# Changing a nanobody against a UspA domain protein

The target is a UspA domain-containing protein from unclassified Candidatus Micrarchaeota.

Target sequence: MDLLKKILVAVDGSPSSLRAAEMAIELASENKSELDVAAVALFPDDSNSMLVKECGAFNKLVNDVVAKAKRRRVKATPIILEGVAEEVLVKLVRKRKSELAVIGYWGSDAFSEIRRLALGNIHSALLREPDVPVLVVK

Starting nanobody, numbered sequentially along the chain: DVQLVESGGGVVQPGGSLRLSCVASGYDIFYSSSGWYRQAPGKEREKVAHIAGVPFTSYADSAKGRFTISRDESKNTVYLQMNSLRPEDTAAYYCRAWRFSRGEPYWGQGTLVTVSS

Every structure and binding outcome here comes from computation, and none has been measured.

1. What's the binding verdict on F30→V with F56→R? Unfavorable: predicted binding is far weaker than in the starting design, which remains the running best. The binder's F30, in CDR1, lies against K91, L92 and K95 on a target helix, while its F56, in CDR2, rests on the target's L42. Valine offers less nonpolar surface, and arginine brings a charge to a leucine's neighborhood. Either could hurt, but the variant has no reliable pose to show which does.

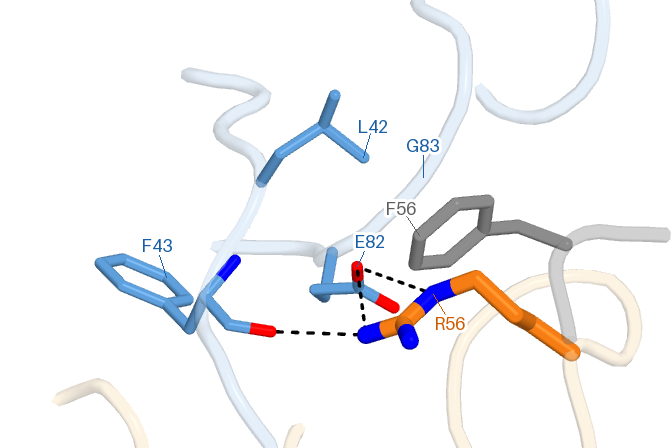
F56→R beside the target's L42, F43, E82 and G83, with the old side chain in gray, the new one in orange and target residues in blue. Each close-up shows one of several predicted models, with close polar atoms joined by dashes; the text follows the consensus of the predictions, so the two can differ.

2. Does the design with F30→Q and V54→Y bind less well than the running best? Yes, far less well, by prediction. Glutamine puts a polar amide where the ring of F30 meets a target leucine and two lysines, whose long carbon stems can serve as nonpolar surface. In CDR2, tyrosine needs much more room than V54 takes up against the target's K91. The model cannot place this variant with confidence, so both explanations remain inferences.

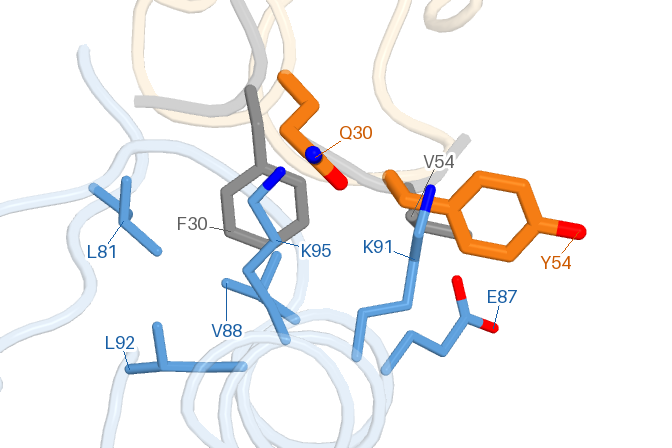
F30→Q and V54→Y laid onto the earlier design's pose, near the target's V88, K91, L92 and K95.

3. Which word fits the predicted binding with F30→D and G53→K, stronger or weaker? Weaker, by a wide margin, and again no trustworthy pose emerges. Aspartate might seem a good partner for the target's K91 and K95, but it gives up the ring that covers them and L92. The binder's G53 makes a backbone-to-backbone hydrogen bond with E82 on a target strand, a close approach that a side chain could disturb.

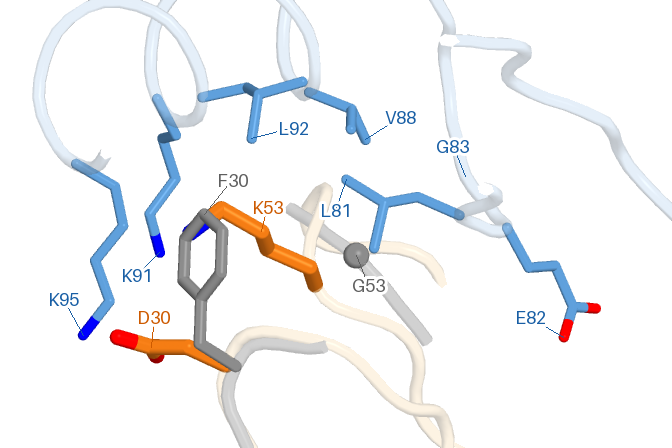
F30→D and G53→K laid onto the earlier design's pose, near the target's E82, K91, L92 and K95.

4. Is the design with D28→N and W98→Y a stronger binder than the running best? No, it is predicted to be weaker. In CDR1, D28 forms a salt bridge with the target's K95, which the neutral asparagine only grazes. In CDR3, W98 contacts the target's L51, and tyrosine extends this to V52 and C55 on the same helix. The lost charge pair may outweigh the broader packing, or the hydroxyl may suit that nonpolar patch poorly.

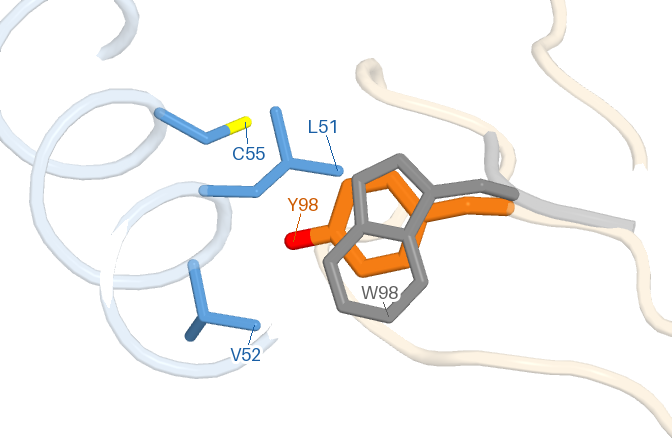
W98→Y with the target's L51, V52 and C55.

5. True or false: with S33→G and F100→L, the binder holds the target less tightly than the running best does. True, the prediction is for looser binding. Glycine removes the hydrogen bond from S33, in CDR1, to the target's E82. In CDR3, F100 touches the target's F43, I80, L81 and E82 and makes a backbone hydrogen bond to N59; leucine keeps only I80, L81 and E82. The binder's F30 picks up L81, apparently too little to cover losses at both positions.

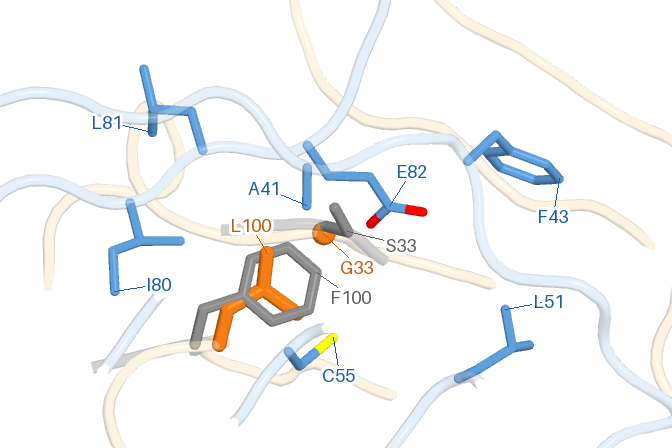
F100→L and S33→G with target residues including F43, I80, L81 and E82.

6. What's the verdict on W98→F alone? Favorable: stronger predicted binding, and this becomes the running best. Where tryptophan meets only the target's L51, phenylalanine meets L51, V52 and C55. The binder's F30 also gains L81, although S33 and H50 lose their hydrogen bonds to the target's E82. A smaller, wholly nonpolar ring seems to fit this helix face well. Tyrosine reaches the same residues in design 4, which points to its hydroxyl or the accompanying D28→N as the trouble there.

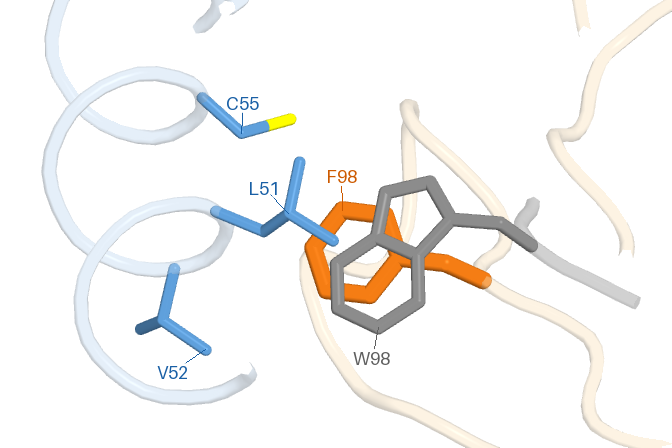
W98→F with the target's L51, V52 and C55.

7. Does adding S58→N and S101→T make the design bind less well than the running best? No, it is predicted to bind better, and both changes are carried forward. In CDR2, S58 only brushes the target's D46, and asparagine makes no lasting contact. In CDR3, S101 skims the target's N59, while threonine, with its extra methyl group, also comes near P78 and I80. Elsewhere the binder's H50 regains its bond to E82 and F56 reaches G83. These modest shifts do not clearly explain the gain or assign it to either change.

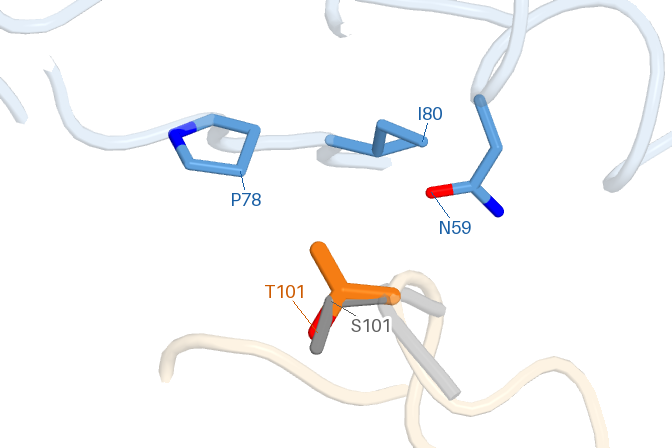
S101→T with the target's N59, P78 and I80.

8. Stronger or weaker: what is predicted for F100→P? Weaker. In the running best, the binder's F100 spans the target's F43, C55, I80, L81 and E82, linking a loop, a helix and a strand. Proline preserves the backbone hydrogen bond to N59 but packs only against I80. The binder's F30 also loses L81, and F56 loses G83. Proline's small ring probably cannot fill the space, and it may also constrain CDR3.

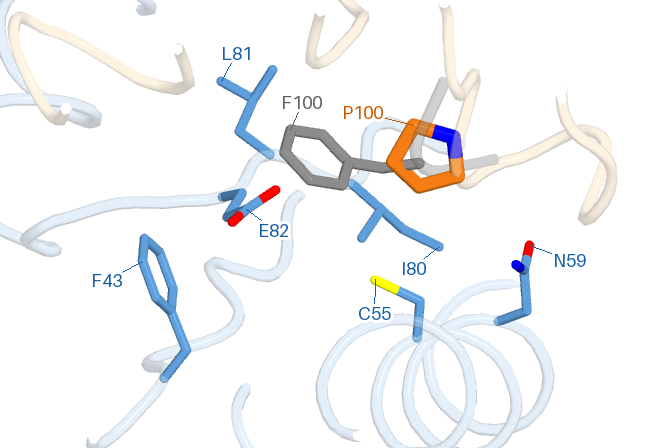
F100→P with the target's F43, C55, N59, I80, L81 and E82.

9. Do F30→D and A52→Y make a stronger binder than the running best? No, a far weaker one in the prediction, with no dependable pose. Aspartate removes a ring that now contacts the target's L81 as well as K91, L92 and K95. The binder's A52, in CDR2, sits against the target's E82, where tyrosine may be too bulky. Each design so far that replaces F30 fares very badly, though always with a second change that could share the blame.

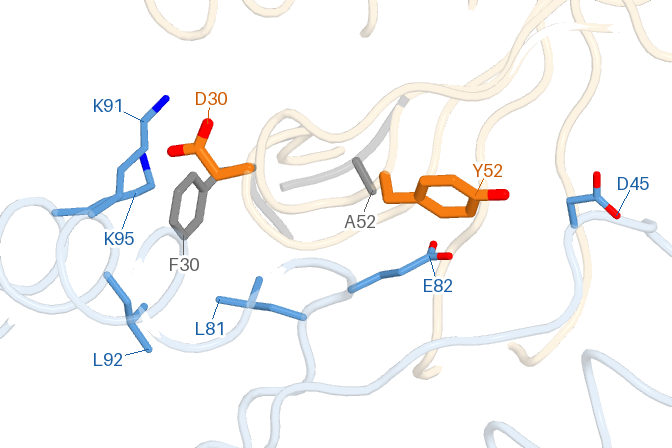
F30→D and A52→Y laid onto the earlier design's pose, near the target's L81, E82, K91, L92 and K95.

10. True or false: A52→E with G103→R binds less tightly than the running best. True, predicted binding is much looser, and the complex cannot be modelled with confidence. Glutamate at the binder's position 52 would crowd the target's E82 with a like charge. In CDR3, arginine replaces a glycine that just grazes the target's nonpolar V52. Repulsion is plausible, but so is a shortage of room at position 52, which would fit the tyrosine result too.

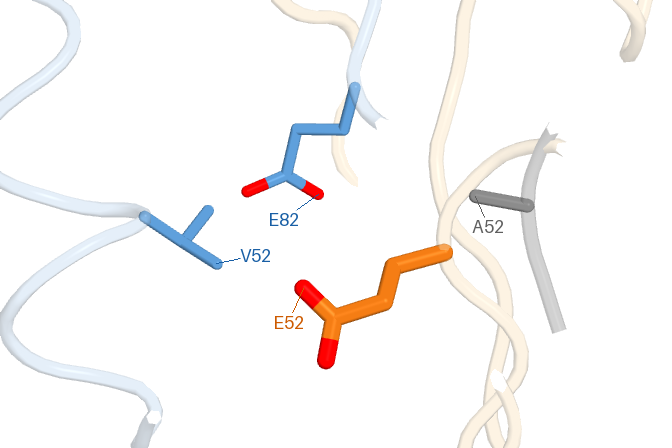
A52→E with the target's V52 and E82.

11. What's the binding verdict on G103→M with P105→E? Favorable: predicted binding is stronger, and the pair joins the running best. Methionine gives CDR3 a flexible, nonpolar side chain that lies against the target's C55 and N59, where glycine offers almost nothing. P105 has no steady contact, whereas glutamate packs against the target's N48. The binder's framework K47 also gains packing with D46. Both changes extend the contact along one target helix, and either or both may supply the gain.

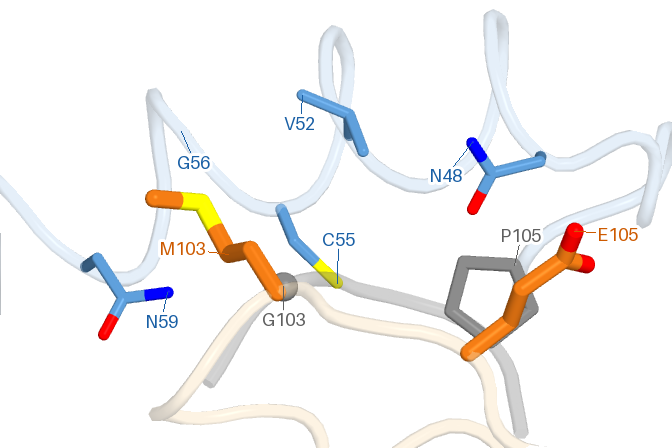
G103→M and P105→E with the target's N48, V52, C55, G56 and N59.

12. Does R96→F, in the binder's CDR3, leave it binding less well than the running best? Yes, less well, according to the model. The arginine hydrogen-bonds to the backbone of the target's D46; phenylalanine cannot, and settles against N48. The binder's K47 and H50 also lose their salt bridge and hydrogen bond to D46. New contacts, from the binder's Y37 to N48 and M103 to G56, apparently fall short. The arginine seems to support a polar network around this acidic loop.

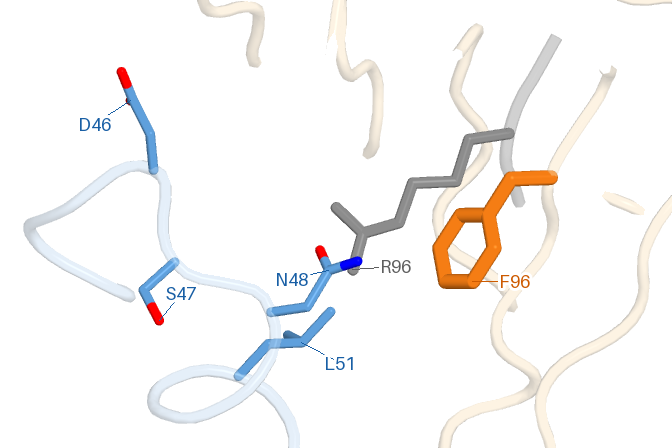
The binder's R96→F with the target's D46, S47, N48 and L51.

13. Which word suits Y31→E, stronger or weaker? Weaker, in the computed result. In CDR1, Y31 packs against the target's I79 and K95 and hydrogen-bonds to the target's R96. Glutamate keeps only I79 and forms no salt bridge with either basic residue. The binder's H50 also loses its bond to E82, and V54 loses V88. Tyrosine's combination of ring and hydroxyl appears to matter more here than an opposite charge.

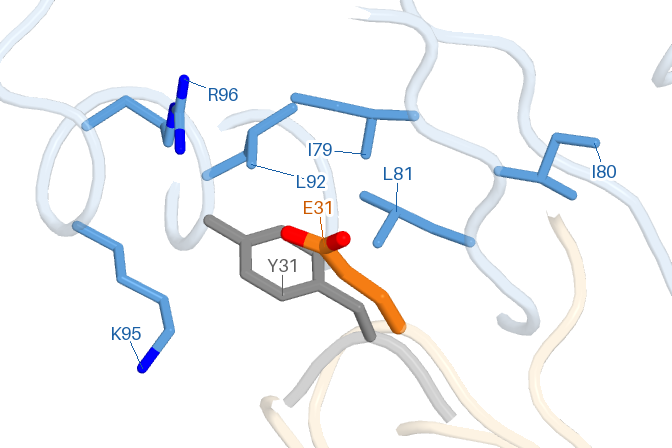
Y31→E with target residues including I79, K95 and R96.

14. Is the design with G53→V and V54→M a stronger binder than the running best? No, it is modelled as weaker. Valine at 53 gains packing against the target's L81 and V88 but loses glycine's backbone hydrogen bond with E82. Methionine at 54 keeps the target's E87 and K91 and lets go of V88. Other contacts shift in both directions. Added bulk may push CDR2 off its close fit to the strand, though neither change is tested alone.

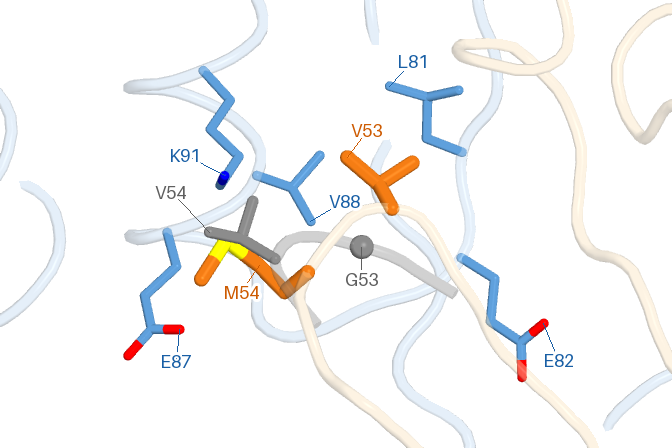
G53→V and V54→M with the target's L81, E82, E87, V88 and K91.

15. True or false: D28→L with F56→W binds less tightly than the running best. True, it is expected to be looser. Leucine forfeits the salt bridge with the target's K95 and finds no steady replacement. The binder's F56 packs against the target's L42, E82 and G83, while the larger tryptophan only skims E82 and V84. Among other shifts, the binder's H50 and R96 lose their bonds to D46. Both changed positions lose contact, so either could be responsible.

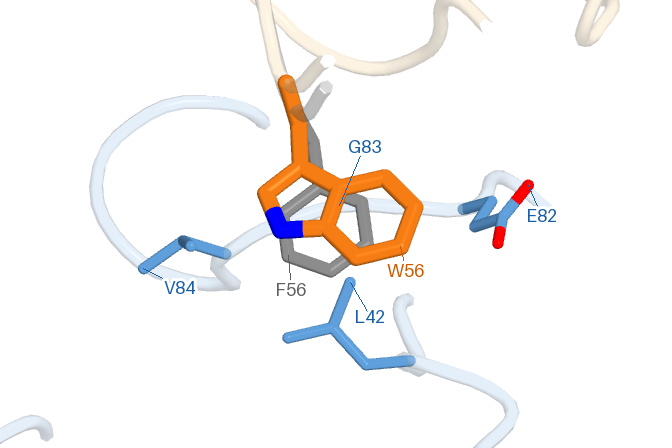
F56→W with the target's L42, E82, G83 and V84.

16. What's the verdict on F100→I? Unfavorable: weaker predicted binding. Isoleucine retains the target's C55, I80, L81 and E82, along with the backbone bond to N59, but does not reach F43. The binder's Y31 and S33 gain contacts, while losses include the salt bridge from its framework E73 to the target's K91. Leucine and proline miss F43 too, suggesting that this site needs phenylalanine's reach and aromatic face as well as its nonpolar character.

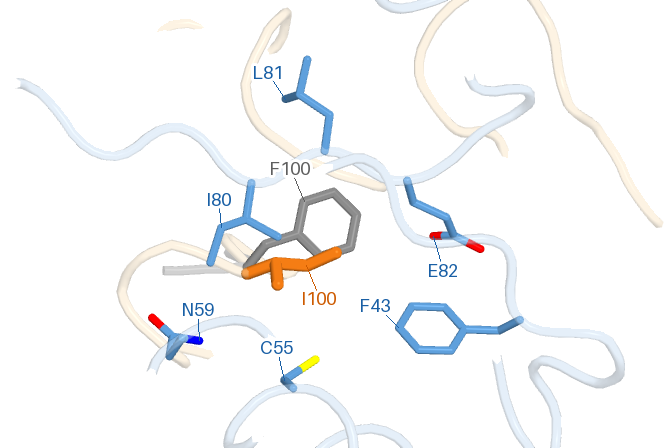
F100→I with the target's F43, C55, N59, I80, L81 and E82.

17. Does the design with S33→F and N58→H bind less well than the running best? No, about as well by prediction, so the running best stands. The binder's S33 only brushes the target's E82, whereas phenylalanine packs against D46 and L51. Position 58 stays marginal, trading a faint touch on D46 for one on E82. The binder's Y37 also gains a hydrogen bond to D46. The added contacts do not explain why the outcome is level.

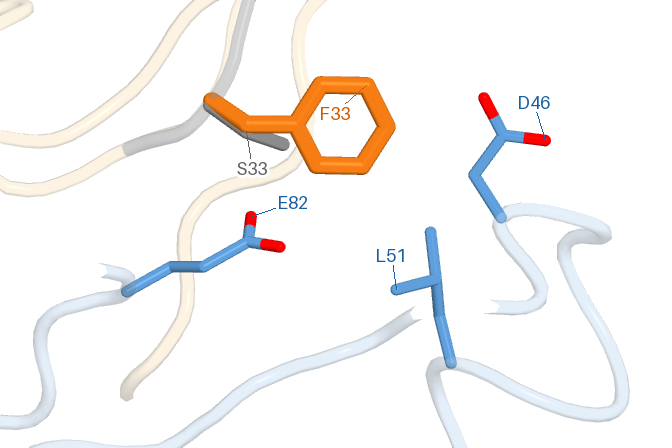
S33→F with the target's D46, L51 and E82.

The best design overall is design 11, carrying S58→N, W98→F, S101→T, G103→M and P105→E. It is predicted to bind far better than the start, with a confidently modelled interface.

Final sequence: DVQLVESGGGVVQPGGSLRLSCVASGYDIFYSSSGWYRQAPGKEREKVAHIAGVPFTNYADSAKGRFTISRDESKNTVYLQMNSLRPEDTAAYYCRAFRFTRMEEYWGQGTLVTVSS

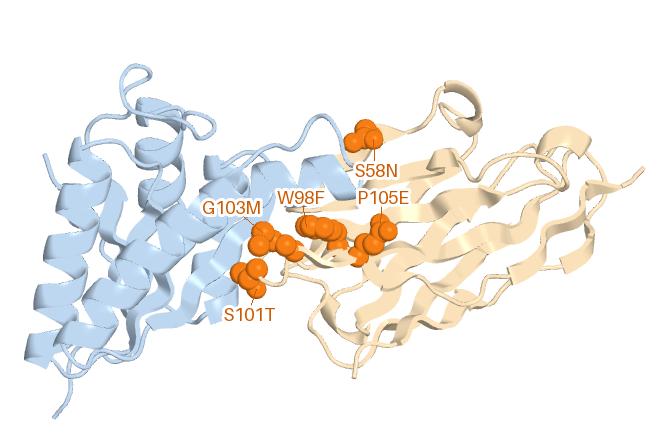
The whole final complex, with the target in pale blue, the binder in pale orange and side chains that differ from the start as orange spheres.

What does this target want from a binder? The predictions favor aromatic rings on its nonpolar surfaces: the binder's F98 on the target's L51, V52 and C55, F100 between F43 and the I80–E82 strand, and Y31 across I79, K95 and R96. Single changes support each of these. Paired changes also argue for keeping the binder's F30 on the target's L81, K91, L92 and K95, and F56 on L42. The binder's T101, M103 and E105 extend CDR3's contact to the target's I80, C55, N59 and N48, though their separate contributions are unknown.

Around these, the predictions favor small residues at binder positions 52 to 54, with glycine at 53 for the backbone bond to the target's E82. They also favor keeping the polar partners: the binder's K47, H50 and R96 at the target's D46, and its D28 and E73 at the target's K95 and K91. They argue against crowding CDR2, shrinking F100, or trading a well-packed ring for an acid merely because lysine or arginine lies nearby.